# Designing a nanobody against a carrier domain-containing protein

Target, a carrier domain-containing protein: MWDPQFEQILRDYLPFLSADEPLTEDINLREHGLDSLAMVELLANLENAFAVRFVDEALKLETFQSPGVLWSTLSGLTAANA

Starting nanobody, numbered sequentially along the chain: QVQLVESGGGSAQPGGSLRLSCAVSGSLASFAAVGWFRQAPGKQRELVARIFVAHGGINYADSVKGRFTISRDNGWNTVYLQSNSLKPEDSAVYYCNVLQVDEELERLLDYWGQGTQVTVSS

Co-folded model of the target and the binder:
Amino acid sequence: MWDPQFEQILRDYLPFLSADEPLTEDINLREHGLDSLAMVELLANLENAFAVRFVDEALKLETFQSPGVLWSTLSGLTAANA
Amino acid sequence: QVQLVESGGGSAQPGGSLRLSCAVSGSLASFAAVGWFRQAPGKQRELVARIFVAHGGINYADSVKGRFTISRDNGWNTVYLQSNSLKPEDSAVYYCNVLQVDEELERLLDYWGQGTQVTVSS
């Protein structure tokens, strides 16, 4: 399960996911309104909030396919910085 | 291919000003984001200011709000950082950065310049 701040940030970029719907690890982010430009803004806000940089393999578009993949990647980056 | 060349760095007294420039080249007519980061010795590279190209939104680090202003020319060939009220803690190498989504490569591409040193005397 992810940090609540991660979910708060991610939901801002999913206009097609209503506030009452659960953010599950397997939902398709692109199908819920995460377009390419929103993806860049999401990445920048996560970098700022968690004090990390997305580099190398983290920059693949599949990183942003689902909340589970994105959180797993982000968690790995925060652990490397600790 | 995107190439970034920073200039305008140098030495300043506390309270002084410097204007950093980043010449942006390459075939990319639409960046997703363009901005400035900085890195002091022994520290991680940190955001200073960023423009999100499609929406025009601007994000500043809390430490520079009200003192630094990011801007660009009309053709998106040059991005500027006007750095006013400089403090010794602003001393760092300043890097220009752009982000782009490349759907063909299925990845986000980030590009960095070589950096320009800003030194504010203590």

All structures and binding effects here are computed, not measured, and may be mistaken.

## A32L/E103Y

Problem: The starting design is the incumbent, the best so far. Its A32 in CDR1 grazes target V40, and E103 in CDR3 hydrogen-bonds to target S36. Is binding enhanced by A32L/E103Y?

Solution: No, it is predicted to be greatly diminished, and the incumbent stays. The candidate cannot be placed reliably on the target, so contacts offer no explanation. Either larger side chain might crowd the interface.

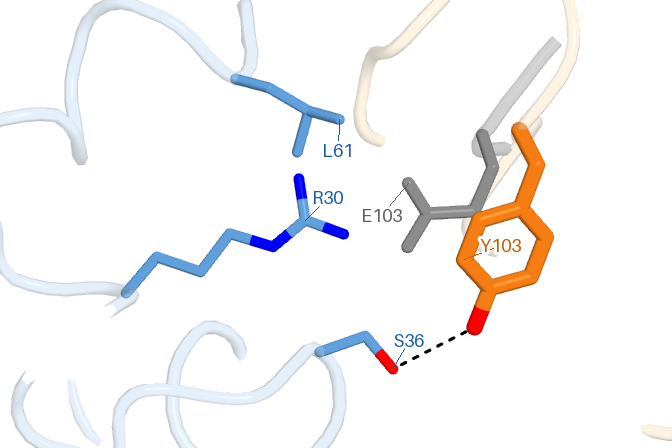
E103Y with target R30, S36 and L61; in close-ups the old side chain is gray, the new one orange and target residues blue. Throughout, dashed lines are the polar contacts of just the one model drawn; a bond that most other predictions lack is treated as absent in the text.

## D110R

Problem: Binder D110 in CDR3 forms a salt bridge with target R53. How would you describe the impact of D110R on binding?

Solution: Positive, most likely, and this candidate becomes the incumbent. R110 bridges to target E47 and lies against R53. Binder L108 gains target L61, while W112 loses R53. Arginine's length probably lets it reach the acid while resting on the neighboring side chain.

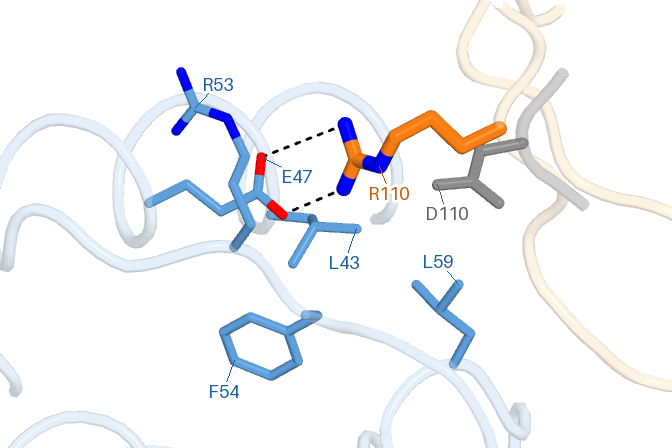
D110R with target E47, R53 and F54.

## F52A/R110G

Problem: Binder F52 in CDR2 rests on target E41, and R110 engages target E47 and R53. Is F52A/R110G affinity-enhancing, affinity-reducing or affinity-neutral?

Solution: Strongly affinity-reducing, by prediction, so it is dropped. No dependable binding mode emerges. Stripping two large side chains plausibly removes too much contact, though their shares cannot be separated.

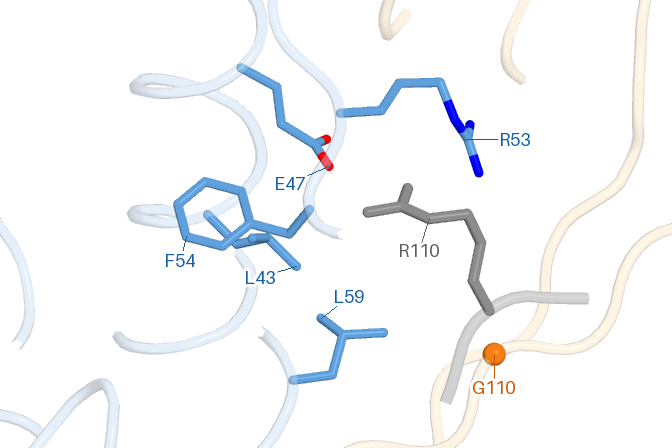
R110G with target E47, R53 and F54.

## R50F/Q100L/R107W

Problem: Binder R50 in CDR2 contacts target A44. In CDR3, Q100 brushes target V40, while R107 hydrogen-bonds to the backbone of target D56 and leans on L59. If I introduce R50F/Q100L/R107W, does binding go down?

Solution: Yes, predicted binding drops, and the incumbent holds. F50 keeps A44, L100 has no lasting contact, and W107 spreads over target D56, E57, L59 and K60 without the hydrogen bond. Binder F31 loses target L37, and L108 loses V40. The added hydrophobic bulk apparently fails to offset these losses.

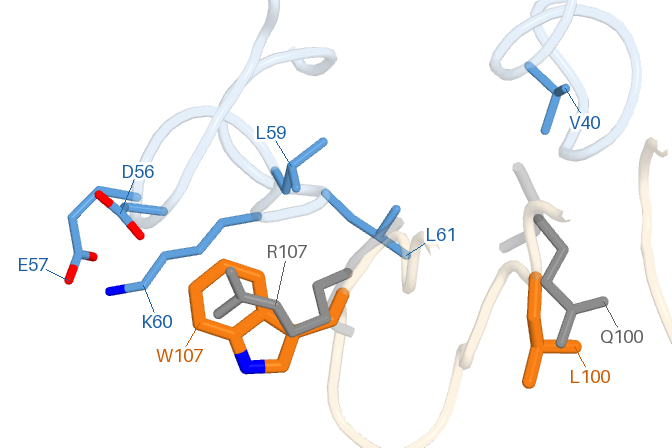
R107W and Q100L with target V40, D56, E57, L59 and K60.

## L99R/R107H

Problem: Binder L99 in CDR3 sits against V40 and L43 on a target helix, and R107 contacts target D56 and L59. In which direction, if any, does L99R/R107H move binding?

Solution: Sharply downward in the prediction, so neither substitution is kept. The modelled complex is too uncertain to interpret. A charge forced onto a hydrophobic patch is a reasonable suspect, but L99R is not tested alone.

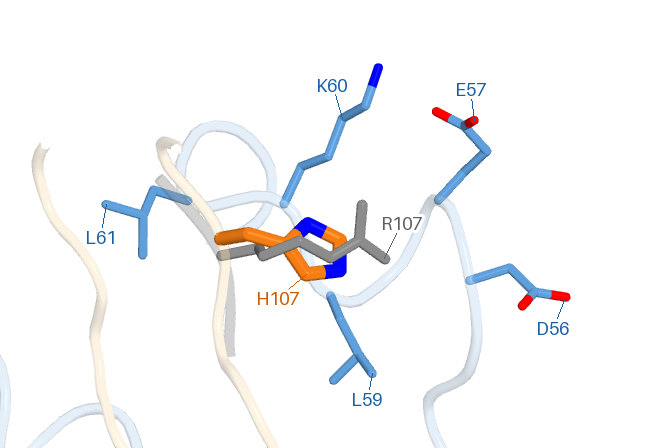
R107H with target D56, L59 and K60.

## F31N/R107E

Problem: Binder F31 in CDR1 covers target S36 and L37, and R107 still contacts target D56 and L59. Does F31N/R107E enhance binding?

Solution: Yes, binding is predicted to be enhanced, giving a new incumbent. N31 keeps both neighbors, while E107 only skims target L61. Binder H55 loses target L37, L108 loses V40, and E106 loses its backbone hydrogen bond with L61. These contacts do not explain the gain.

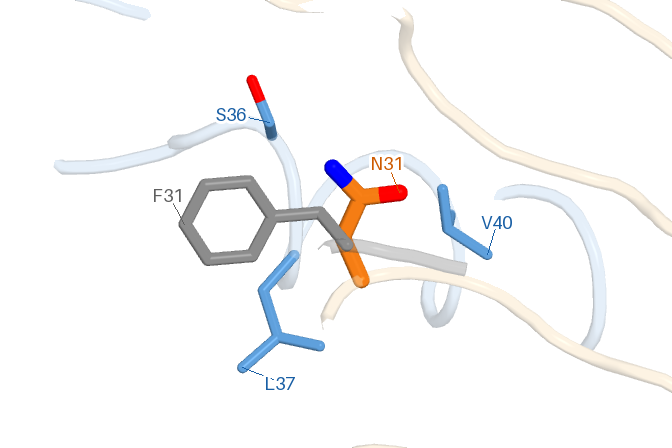
F31N with target S36, L37 and V40.

## H55P/V101N/E107L

Problem: Binder H55 in CDR2 hydrogen-bonds to target E41, V101 in CDR3 meets target S36, and E107 skims target L61. What impact does H55P/V101N/E107L have?

Solution: Very negative, most likely, and the incumbent remains. P55 makes no persistent contact, N101 keeps S36, and L107 meets target K60. Binder L108 gains a backbone hydrogen bond with target L59. Proline cannot donate histidine's hydrogen bond and may distort CDR2, which could contribute to the decline.

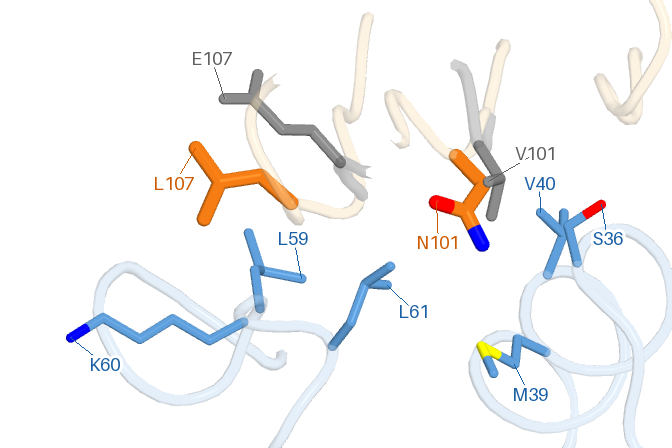
V101N and E107L with target S36, K60 and L61.

## A33K/E106V

Problem: Binder A33 in CDR1 lightly touches target V40, as E106 in CDR3 does target L61. Would you class A33K/E106V as affinity-enhancing, affinity-reducing or affinity-neutral?

Solution: Markedly affinity-reducing, as modelled, and it is discarded. The candidate finds no trustworthy position. Lysine may fit poorly beside V40, or branched valine may strain CDR3, but there are no contacts to check.

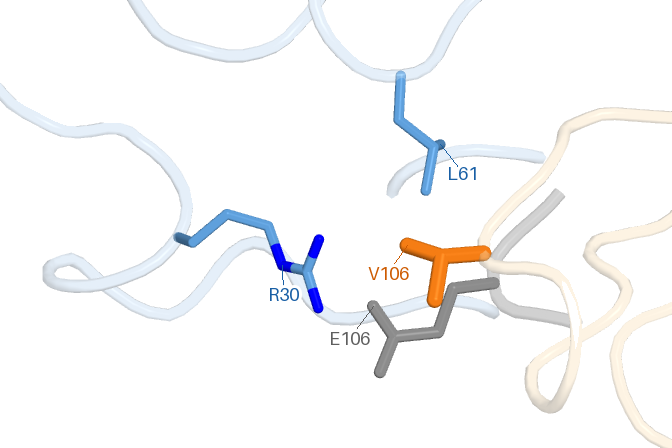
E106V with target R30 and L61.

## A32N/N59S

Problem: Binder A32 grazes target V40, and binder N59 in CDR2 just reaches target N45. Does binding go down if I introduce A32N/N59S?

Solution: Yes, it is expected to fall, leaving the incumbent in place. N32 still grazes V40, and S59 has no stable partner. Binder F52 gains target V40, V101 gains M39, and E103 bridges to R30. The decline is unexplained by these mostly added contacts.

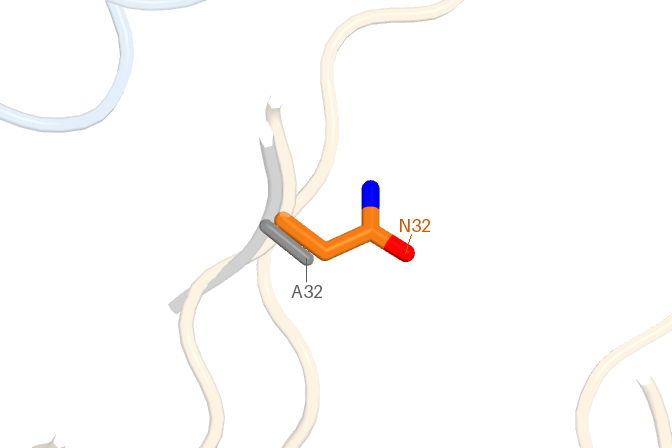
A32N, with no target residue close enough to be drawn.

## V101Y/R110I

Problem: Binder V101 contacts target S36, and R110 forms a salt bridge with target E47. Which way, if either, does binding move with V101Y/R110I?

Solution: No directional change is predicted, so the incumbent stays. Y101 reaches target S36, M39 and L61, while I110 trades the bridge for contact with target L59. Binder L47 gains target N48, but R45 loses its hydrogen bond to R53 and L108 loses L43. Gains and losses may cancel.

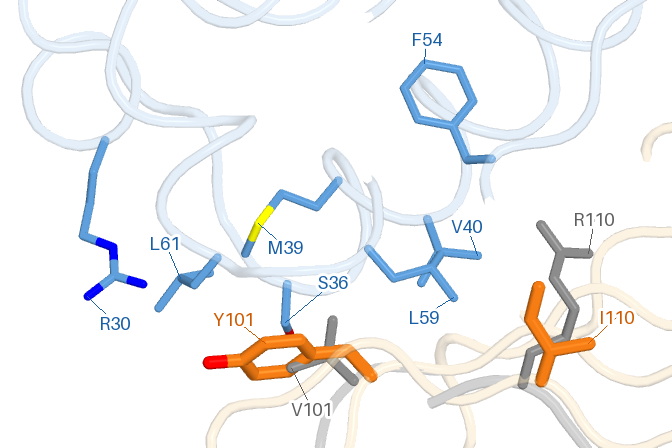
V101Y and R110I with target S36, M39, L59 and L61.

## V101A/E106G

Problem: Binder V101 rests on target S36, and E106 has only marginal contact with target L61. Is binding enhanced in the V101A/E106G variant?

Solution: Yes, the model has it enhanced, and this candidate takes over. A101 keeps S36, and G106 forms a backbone-to-backbone hydrogen bond with L61. Binder N31 now hydrogen-bonds to S36, E103 leaves S36 for a salt bridge with target R30, and L108 regains target V40. Smaller residues may together let CDR3 settle more snugly.

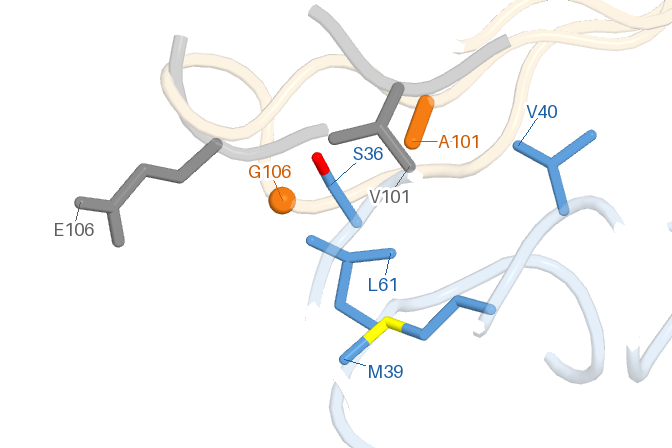
V101A and E106G with target S36, V40 and L61.

## R50T/F52H/G106F

Problem: Binder R50 contacts target A44 and hydrogen-bonds to its backbone, F52 covers target E41 and A44, and G106 pairs with the backbone of target L61. How would you describe the effect of R50T/F52H/G106F?

Solution: Heavily negative, most likely, so it is set aside. T50 has no consistent contact, and H52 keeps only E41. F106 touches target R30, L34, D35, M39 and L61 but lacks the backbone bond. The binder framework gains contacts with target R53 and N48, while the N31 hydrogen bond, the E103 bridge and L108's contact with L61 disappear. The binder seems to shift, sacrificing specific interactions.

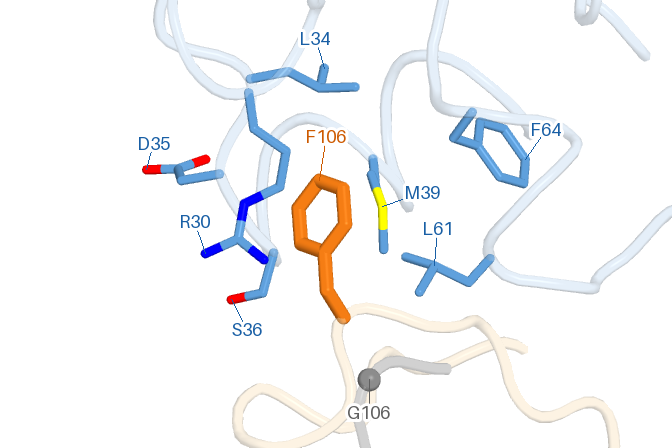
G106F with target R30, L34, D35, M39 and L61, the old binder laid onto the new pose.

## F52R/L108I/R110Y

Problem: Binder F52 covers target E41 and A44. L108 in CDR3 nestles among target V40, L43, L59, L61 and F64, and pairs with the L59 backbone. R110 bridges to target E47, lies against like-charged R53 and hydrogen-bonds to the F54 backbone. Does F52R/L108I/R110Y count as affinity-enhancing, affinity-reducing or affinity-neutral?

Solution: Affinity-reducing, the prediction says, and the incumbent holds. R52 keeps only E41, and I108 swaps V40 for target M39. Y110 touches target R53 and L59 and hydrogen-bonds to E47, without the bridge or the F54 bond. Binder R50 loses its hydrogen bond, and A101 loses target S36. Several small losses probably add up.

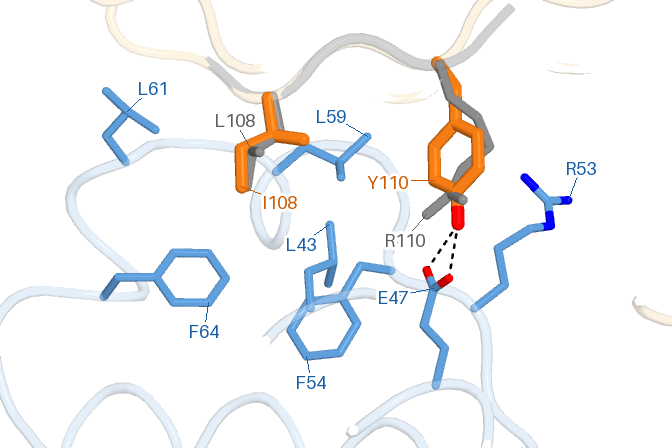
L108I and R110Y with target L43, E47, R53, L59 and F64.

## N59Q/D102S

Problem: Binder N59 just reaches target N45, and D102 in CDR3 brushes target L61. With N59Q/D102S, does binding go down?

Solution: No, predicted binding goes up, and both substitutions carry forward. Q59 hydrogen-bonds to N45, while S102 still only brushes L61. Glutamine's extra carbon plausibly supplies the needed reach, though removing the charge at 102 could also help.

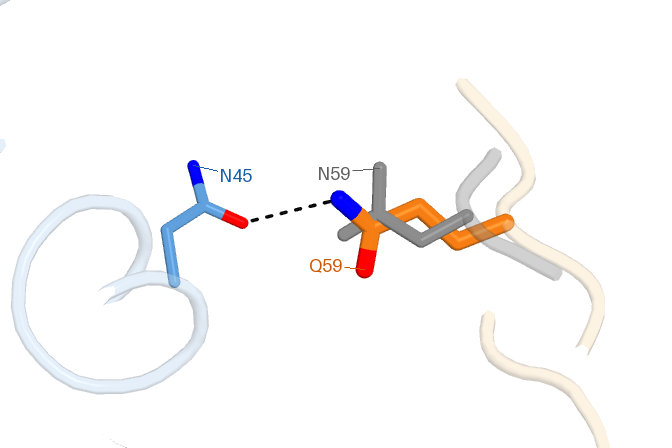
N59Q with target N45.

## F52Y/L108G

Problem: Binder F52 lies on target E41 and A44, and L108 fills the hydrophobic pocket around target L43 and F64. What is the direction of any change with F52Y/L108G?

Solution: Steeply downward: computed binding deteriorates, and the incumbent stays. Y52 keeps only E41, and G108 retains just the backbone bond with target L59. Binder G106 loses its bond with target L61, E103 moves from R30 to S36, and R110 no longer has its charge near R53. Emptying the pocket is the likeliest cause.

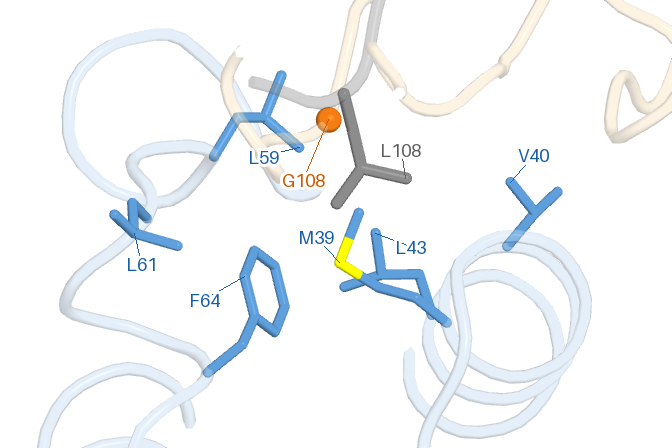
L108G with target V40, L43, L59, L61 and F64.

## F52Y/G106N/E107R

Problem: Binder F52 contacts target E41 and A44, G106 pairs with the backbone of target L61, and E107 skims target L59, K60 and L61. Is binding enhanced by F52Y/G106N/E107R?

Solution: Yes, enhancement is predicted, and this becomes the incumbent. Y52 keeps only E41, N106 preserves the backbone bond, and R107 restores the contacts with target D56 and L59. Binder R50 and Q59 lose their hydrogen bonds. R107 may help here, although an earlier candidate improved while giving it up. Tyrosine appears tolerable at 52, which points further to L108G as the previous candidate's problem.

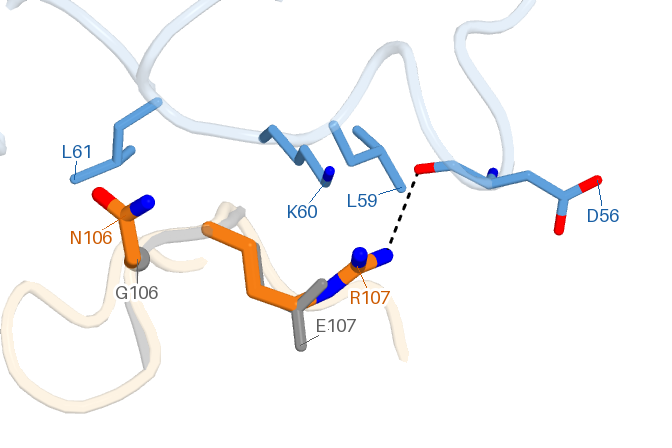
E107R and G106N with target D56, L59, K60 and L61.

## R50S/R107Y

Problem: Binder R50 contacts target A44, while R107 hydrogen-bonds to the backbone of target D56 and leans on L59. How does R50S/R107Y affect binding?

Solution: Negatively, most likely, so it is not kept. S50 makes no enduring contact, and Y107 lies on target L59 and K60 without the D56 bond. Binder Q59 regains its bond to target N45, which apparently cannot make up for the two arginines.

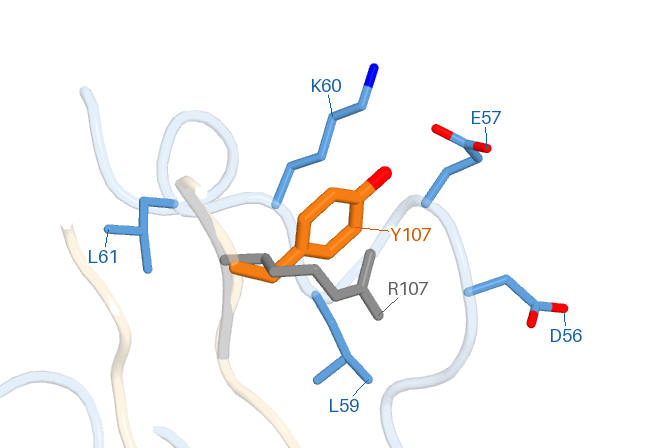
R107Y with target D56, L59 and K60.

## E103S/L108Y

Problem: Binder E103 bridges to target R30, and L108 occupies the hydrophobic pocket. Where does E103S/L108Y fall: affinity-enhancing, affinity-reducing or affinity-neutral?

Solution: It is predicted to be affinity-reducing, and the incumbent stands. S103 merely grazes target L61. Y108 keeps the pocket contacts and adds target M39, hydrogen-bonding to its backbone. Binder R50 and L99 gain interactions with target A44, but N31 and R45 lose hydrogen bonds and A101 loses target S36. The missing bridge, or displacement by the larger ring, may outweigh the gains.

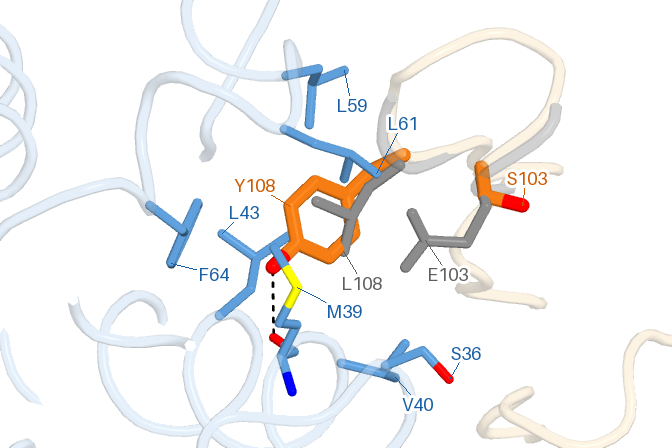
L108Y and E103S with target M39, L43, L59, L61 and F64.

## The resulting design

The best design overall is the F52Y/G106N/E107R candidate: QVQLVESGGGSAQPGGSLRLSCAVSGSLASNAAVGWFRQAPGKQRELVARIYVAHGGIQYADSVKGRFTISRDNGWNTVYLQSNSLKPEDSAVYYCNVLQASEELNRLLRYWGQGTQVTVSS

It differs from the start by F31N/F52Y/N59Q/V101A/D102S/E106N/D110R, with position 107 back to arginine. It is predicted to bind far better, through a confidently modelled interface.

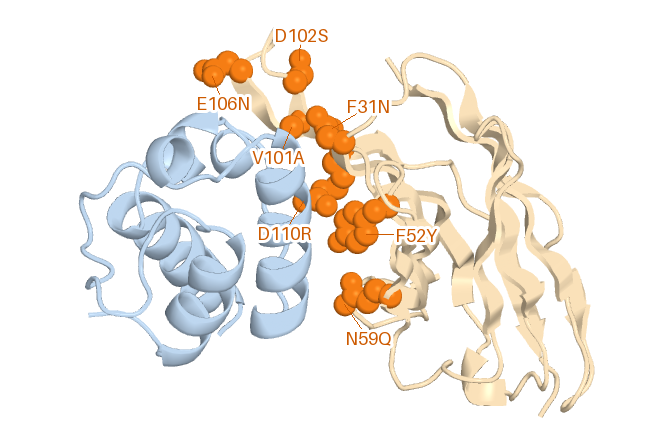
The final complex, target pale blue and binder pale orange, with side chains that differ from the start as orange spheres.

## What this target wants from a binder

The predictions favor a hydrophobic core, with binder L108 among target V40, L43, L59, L61 and F64, and L99 against V40 and L43. Beside it, the backbones of binder 106 and 108 pair with target L61 and L59. Glycine or asparagine suits 106, and a small residue suffices at 101.

Around this core they favor long, charged side chains: binder E103 for target R30, R110 for E47, R50 against A44 and, in the final setting, R107 for the D56 backbone. Binder N31 and H55 supply hydrogen bonds to target S36 and E41, and phenylalanine or tyrosine at 52 covers E41. Framework F37, R45 and W112 surround target R53.

The modelled results argue against emptying the pocket at 108, charge at binder 33 or 99, proline at 55, bulky hydrophobes at 106, and replacing A32 or R50. Only D110R is tested alone, so these cautions are inferences from combined substitutions. Extra contact is not enough for better predicted binding, particularly when it costs hydrogen bonds or salt bridges.